# Mutating a minibinder against a Thioalkalivibrio versutus globin

The target was a globin from Thioalkalivibrio versutus.

Target sequence: MTPPNVESSYRRCCADASFLARFRLALRAADGQVSGIFDPLSARQQEVMLDASIRAALDFSSGDPQGASRVSEMIHVHGRQGRVPVPPALYPVWLESLIQAVRETDPHWSDALERRWRAQLMPAVDMFVELYLSA

Starting binder: PNVAAMTDEEVVAFLRRVTELVRRDPDNVPAGLWLRNQTRARARRAGRPLTPETEAALKTLKDAVLRGLRRLRERDIRLGRGA

All structures and binding outcomes here were predicted computationally, not measured.

## Step 1: N37Y

N37Y weakened predicted binding to the target. In the starting binder, N37 on helix 2 lay against target F60 and hydrogen bonded to its backbone. With tyrosine there, the binder could not be placed reliably, so there were no new contacts to read. The long phenol side chain may have been too large for this spot. The starting design remained the parent, meaning the best design so far and the base for the next mutation.

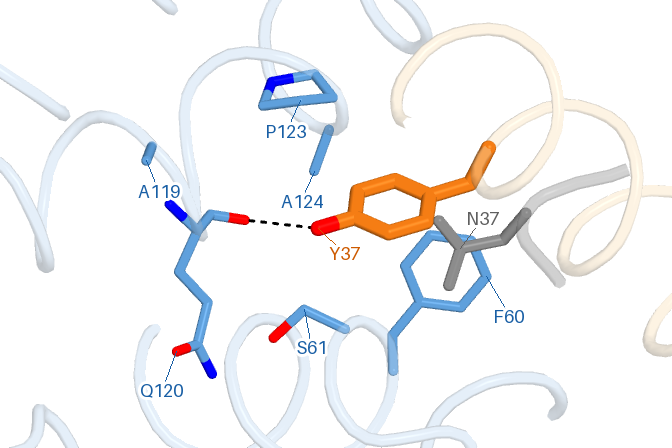
N37Y, with the old side chain in gray, the new one in orange and target residues, including F60, S61 and P123, in blue. In every panel, a dashed line is a polar contact in that particular model; a bond that most other predictions lack is treated as absent in the text.

## Step 2: L33G

For L33G, the model expected binding to fall sharply. Binder L33, on helix 2, had rested against target S72 and M127, and the glycine variant gave no trustworthy arrangement of the complex. Glycine removes the hydrophobic side chain and also tends to destabilize helices, so either effect could have contributed. Leucine stayed.

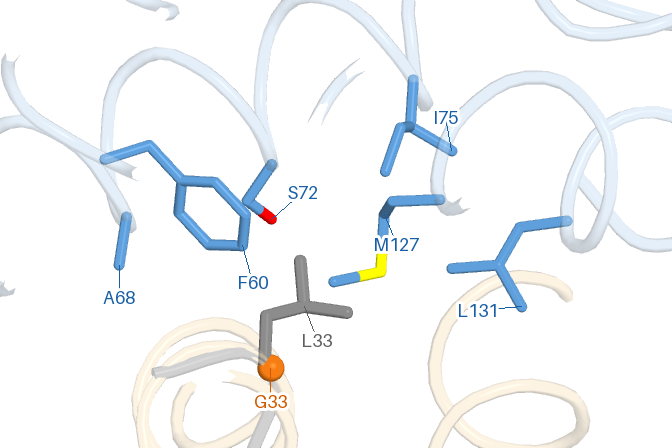
L33G, shown with target S72, I75, M127 and L131.

## Step 3: G82P

G82P was likely an improvement, going by the prediction. Binder G82, in the loop at the C terminus, had no lasting contact with the target, and proline only grazed target R83. So little contact hardly explained the gain, though proline restricts the backbone and may have steadied the tail. G82P was carried forward into the new parent.

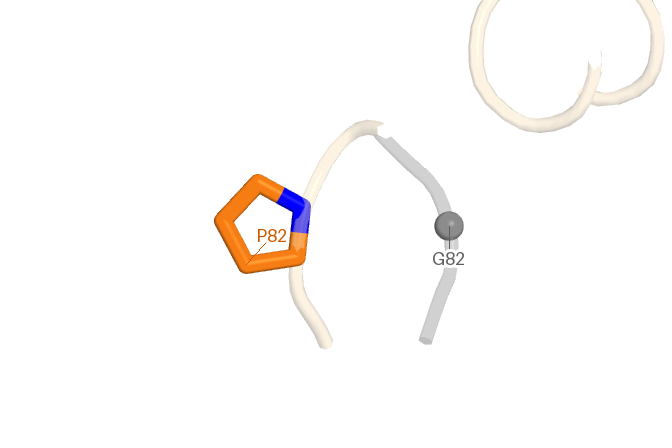
G82P in the binder, with no target residue near enough to be drawn.

## Step 4: L33F

Relative to the parent, L33F made the predicted interaction with the target much weaker. The binder's leucine had fitted against target S72 and M127, whereas the phenylalanine variant had no dependable placement. Taken with the glycine result, this suggested that the site needed a hydrophobic side chain of a particular size and shape, which a rigid ring matched poorly. The mutation was dropped.

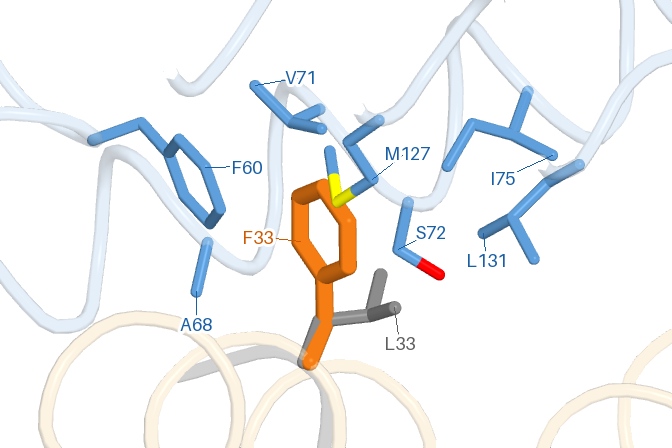
L33F among target F60, V71, S72, I75 and M127.

## Step 5: W34Y

My reading of the prediction was that W34Y weakened binding greatly. Binder W34, on helix 2, had covered G63 in a target loop and hydrogen bonded to its backbone. With tyrosine, the binding geometry became uncertain. Both residues are aromatic and can donate a hydrogen bond, but tyrosine has a smaller face and holds its donor in a different place, so it probably could not meet the loop in the same way. The parent kept W34.

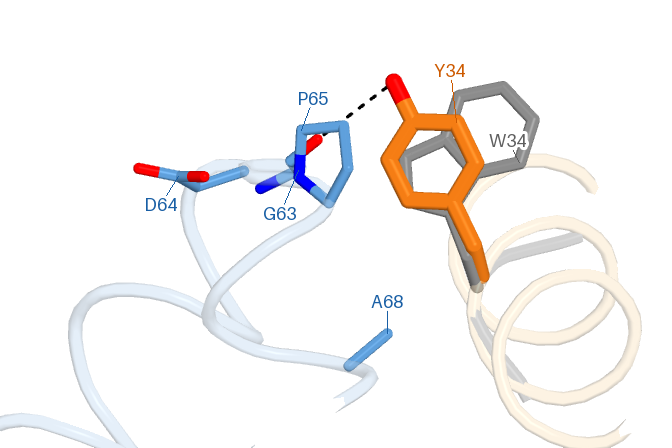
W34Y beside target G63, D64, P65 and A68.

## Step 6: W34I and N37V

Together, W34I and N37V weakened computed binding. On binder helix 2, I34 touched target F60 and A68 instead of G63, and V37 still lay against F60, but the hydrogen bonds from both positions to the target backbone were gone. Binder L33 also gained contact with target F60, while binder P30 lost target S72.

Nonpolar contact apparently did not make up for the lost hydrogen bonds, although the cost could not be assigned to either mutation alone. Neither was kept.

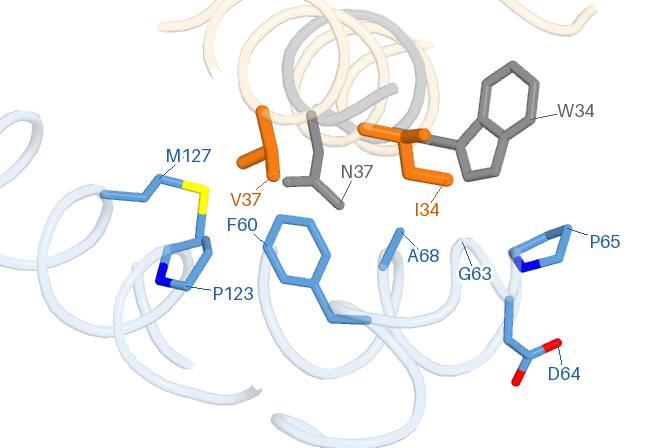
W34I and N37V, with target F60, G63, A68 and P123.

## Step 7: L66Y

For L66Y, binding was expected to fall. In the parent, L66 on binder helix 3 leaned on target S134, near the end of the globin chain. The tyrosine variant could not be positioned with confidence, which left the cause open. A bulkier, more polar side chain may simply have sat less well against that target helix. The parent was unchanged.

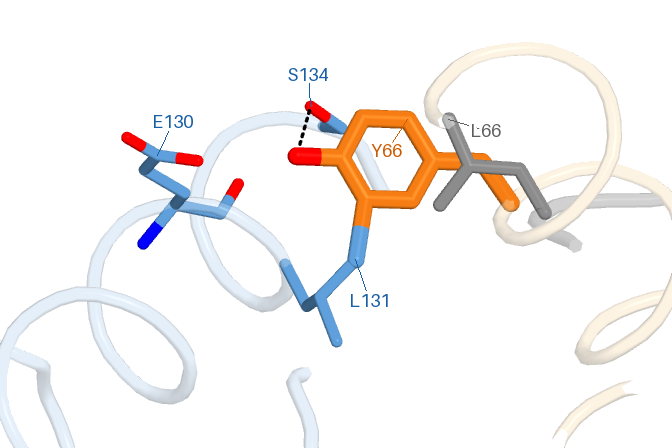
L66Y near target E130, L131 and S134.

## Step 8: L66S and R73K

The pair L66S and R73K was likely a large setback for predicted binding. Both sat on binder helix 3, where L66 had touched target S134. Binder R73 had lain along target H76 and Q81 and hydrogen bonded to the backbones of H76, Q81 and A135.

No reliable complex emerged for the variant. Serine gives up most of leucine's nonpolar surface, and lysine keeps arginine's charge without its broad hydrogen bonding group. Either could have mattered, and both mutations were discarded.

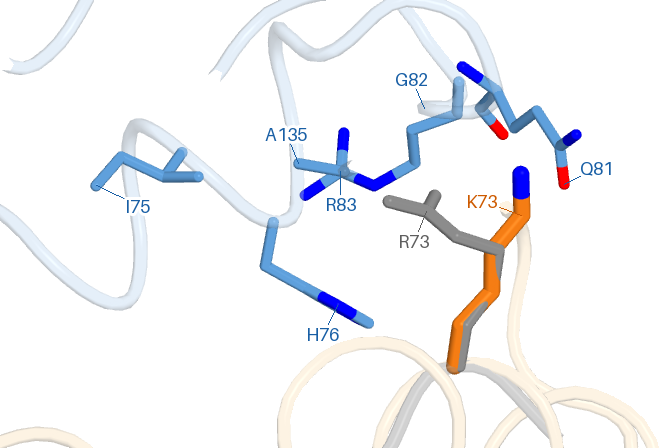
R73K, shown with target H76, Q81 and A135.

## Step 9: N37H

Compared with the parent, N37H made the modelled interaction much stronger. Binder N37 had engaged only target F60. Histidine nestled against target F60, S61 and P123, and its hydrogen bond went to the backbone of S61 instead of F60. Elsewhere, binder L69 picked up contact with target I75.

A compact polar ring seemed to suit this site, offering more surface than asparagine, a hydrogen bond that valine could not make, and less bulk than tyrosine. N37H joined G82P in the parent.

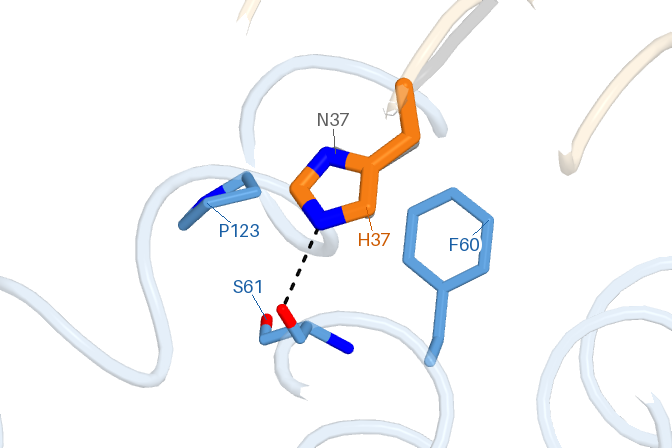
N37H next to target F60, S61 and P123.

## Step 10: P30V

My guess from the model was that P30V weakened binding. P30, early in binder helix 2, had sat against target A68, S69 and S72. Valine met target F60, G63, A68 and V71, and the binder shifted on the surface. Binder L33 traded target S72 for F60, while binder L69 gained contact and a backbone hydrogen bond with S72.

Binder W34, however, lost both its contact and its hydrogen bond with target G63. That loss plausibly outweighed the additions, in line with the earlier W34 mutations. Proline was retained.

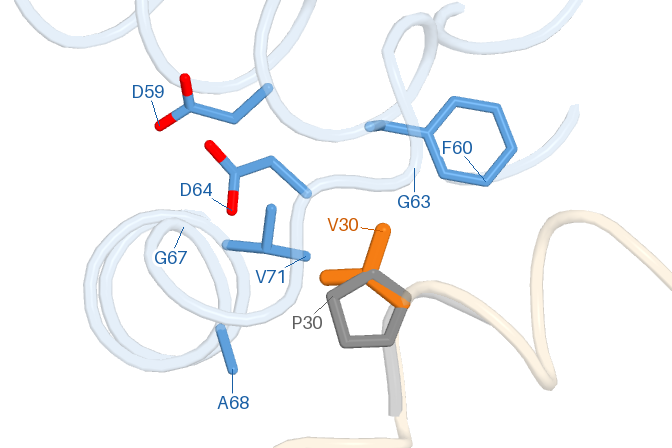
P30V, with target F60, G63, A68 and V71.

## Step 11: L69P and A83V

L69P with A83V greatly weakened predicted binding. On binder helix 3, L69 had contacted target I75, whereas proline touched target A135 instead. At the binder's tip, A83 had rested on target R83, which valine only brushed. Proline within a helix breaks backbone hydrogen bonding, making L69P the natural suspect, but this step did not separate the two mutations. Neither went forward.

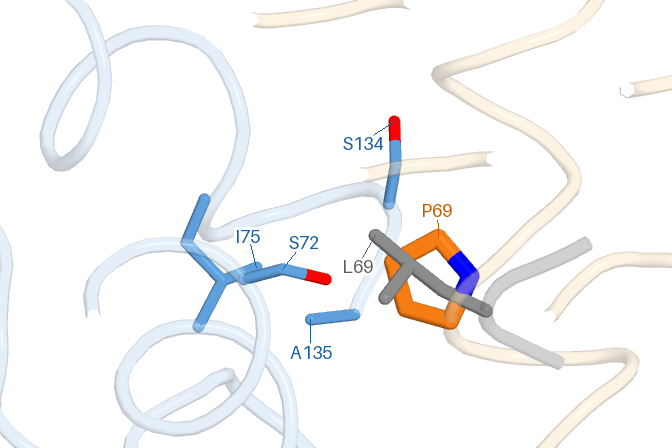
L69P near target S72, I75, S134 and A135.

## Step 12: R36M and K59E

For R36M with K59E, the model expected binding to rise substantially. R36 on binder helix 2 had formed a salt bridge with target E130, and methionine instead settled against target M127. K59 on binder helix 3 had made no consistent contact, and glutamate there put a negative charge near target E130. Binder A83 also gained a backbone hydrogen bond with target R83, while binder L69 lost its hold on target I75.

A flexible nonpolar side chain is a good match for M127, whereas neighboring like charges would normally repel. That made R36M the easier explanation, but neither mutation was tested alone. Both entered the parent.

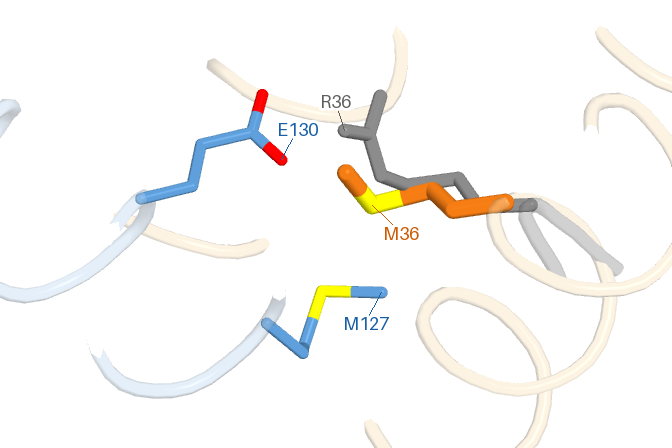
R36M beside target M127 and E130.

## Step 13: R73Q

R73Q was likely a wash, with predicted binding about the same. Binder R73 had contacted target H76 and Q81 and hydrogen bonded to both backbones. Glutamine preserved the contacts and the H76 backbone bond, lost the Q81 bond and added one to the H76 side chain. Binder L69 also regained target I75. These exchanges may have balanced out, and a positive charge seemed unnecessary here. The parent kept R73.

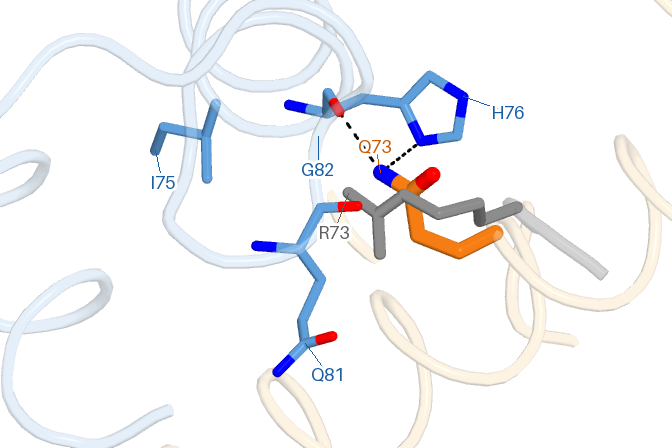
R73Q, with target I75, H76, Q81 and G82.

## Step 14: L33F and A83Y

Relative to the parent, L33F with A83Y made the computed interaction weaker. Binder L33 had contacted target V71, S72, I75 and M127, and phenylalanine kept most of these but exchanged V71 for L131. At the binder's tip, tyrosine only skimmed target H76 and R83, losing alanine's closer contact and backbone hydrogen bond with R83.

The result agreed with the earlier setback for L33F alone, although the altered tail could also have contributed. Both mutations were left behind.

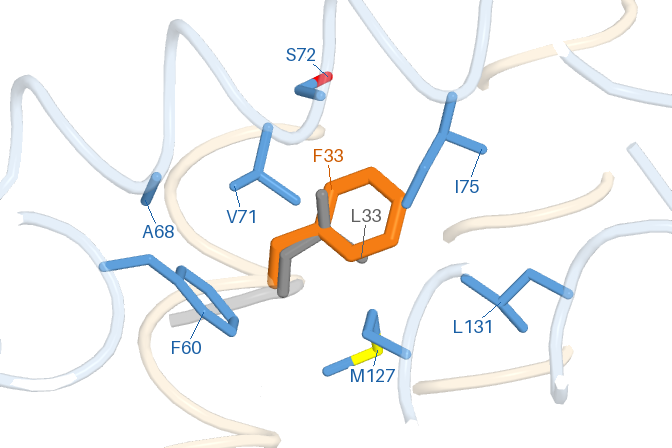
L33F among target V71, S72, I75, M127 and L131.

## Step 15: L69A

My take on the prediction was that L69A weakened binding. In this parent, binder L69 made only glancing contact with target S72, I75, H76 and L131, and alanine made none that persisted. Such light contacts did not fully explain the loss. Leucine may have helped fill the space beside the nonpolar I75 and L131, or supported the binder's own helices. It stayed in the parent.

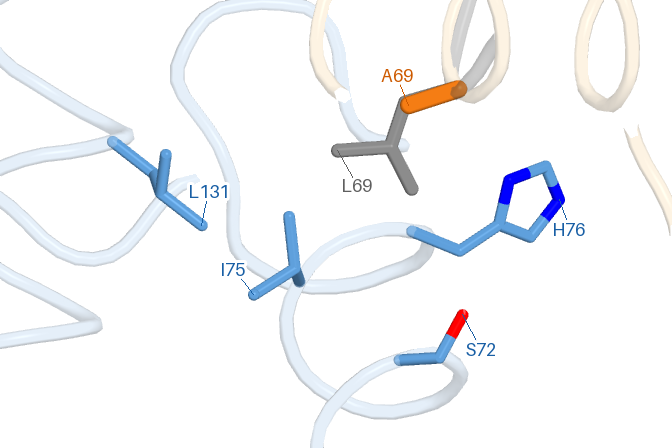
L69A near target S72, I75, H76 and L131.

## Step 16: R73Y

R73Y left predicted binding essentially unchanged. The binder's tyrosine lay against target Q81 and G82, giving up arginine's contact with target H76 and its backbone hydrogen bonds. Binder L69 and R70 gained contacts with target I75 and Q81, respectively, while binder A83 lost its hydrogen bond with target R83. Added surface contact perhaps offset the missing polar interactions. With no clear gain, the parent stood.

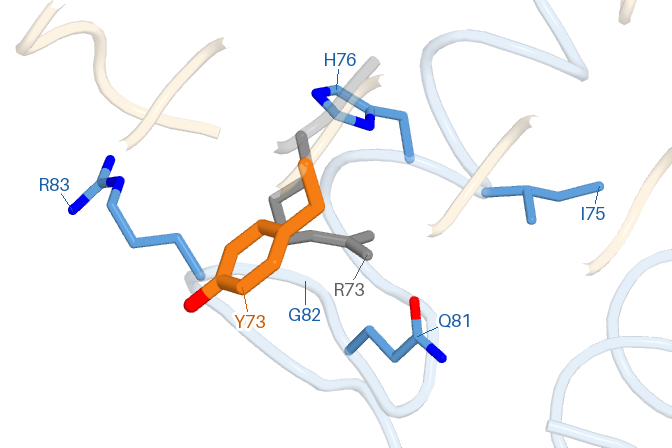
R73Y, with target H76, Q81, G82 and R83.

## The resulting design

The best design was the parent formed in step 12, carrying R36M, N37H, K59E and G82P. Its predicted binding was far better than that of the starting binder, and its interface was modelled with confidence.

Final binder: PNVAAMTDEEVVAFLRRVTELVRRDPDNVPAGLWLMHQTRARARRAGRPLTPETEAALETLKDAVLRGLRRLRERDIRLGRPA

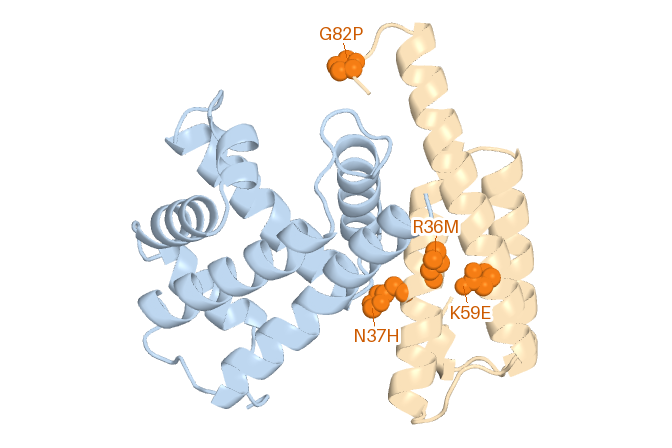
The whole final complex, with the target in pale blue, the binder in pale orange and side chains that differ from the start as orange spheres.

## What this target wanted from a binder

The predictions favored a closely fitted binder helix 2. That meant proline at 30 against target A68, S69 and S72, a medium-sized aliphatic leucine at 33 against target V71, S72, I75 and M127, and tryptophan at 34 bonding to the target backbone at G63. Histidine at 37, contacting target F60, S61 and P123 and bonding to the S61 backbone, gave the largest gain traceable to one mutation. Methionine at 36, facing target M127, was favored together with glutamate at 59, in a design where binder R40 and K62 formed salt bridges with target E130.

On binder helix 3, the predictions favored leucine at 66, against target L131 and S134, and at 69, near target I75. Binder D76 hydrogen bonded to target H76 but was never varied. Position 73 was more tolerant, with arginine, glutamine and tyrosine faring about equally beside target Q81. In the binder's tail, proline at 82 helped, and alanine at 83 sat closer against target R83 than its larger replacements did.

The binder changes to avoid, according to the predictions, were glycine or phenylalanine at 33, valine at 30, alanine at 69, and tyrosine at 34, 37 or 66. Paired mutations that removed the hydrogen bonding side chains at 34 and 37, put serine at 66 or put proline inside helix 3 were also disfavored.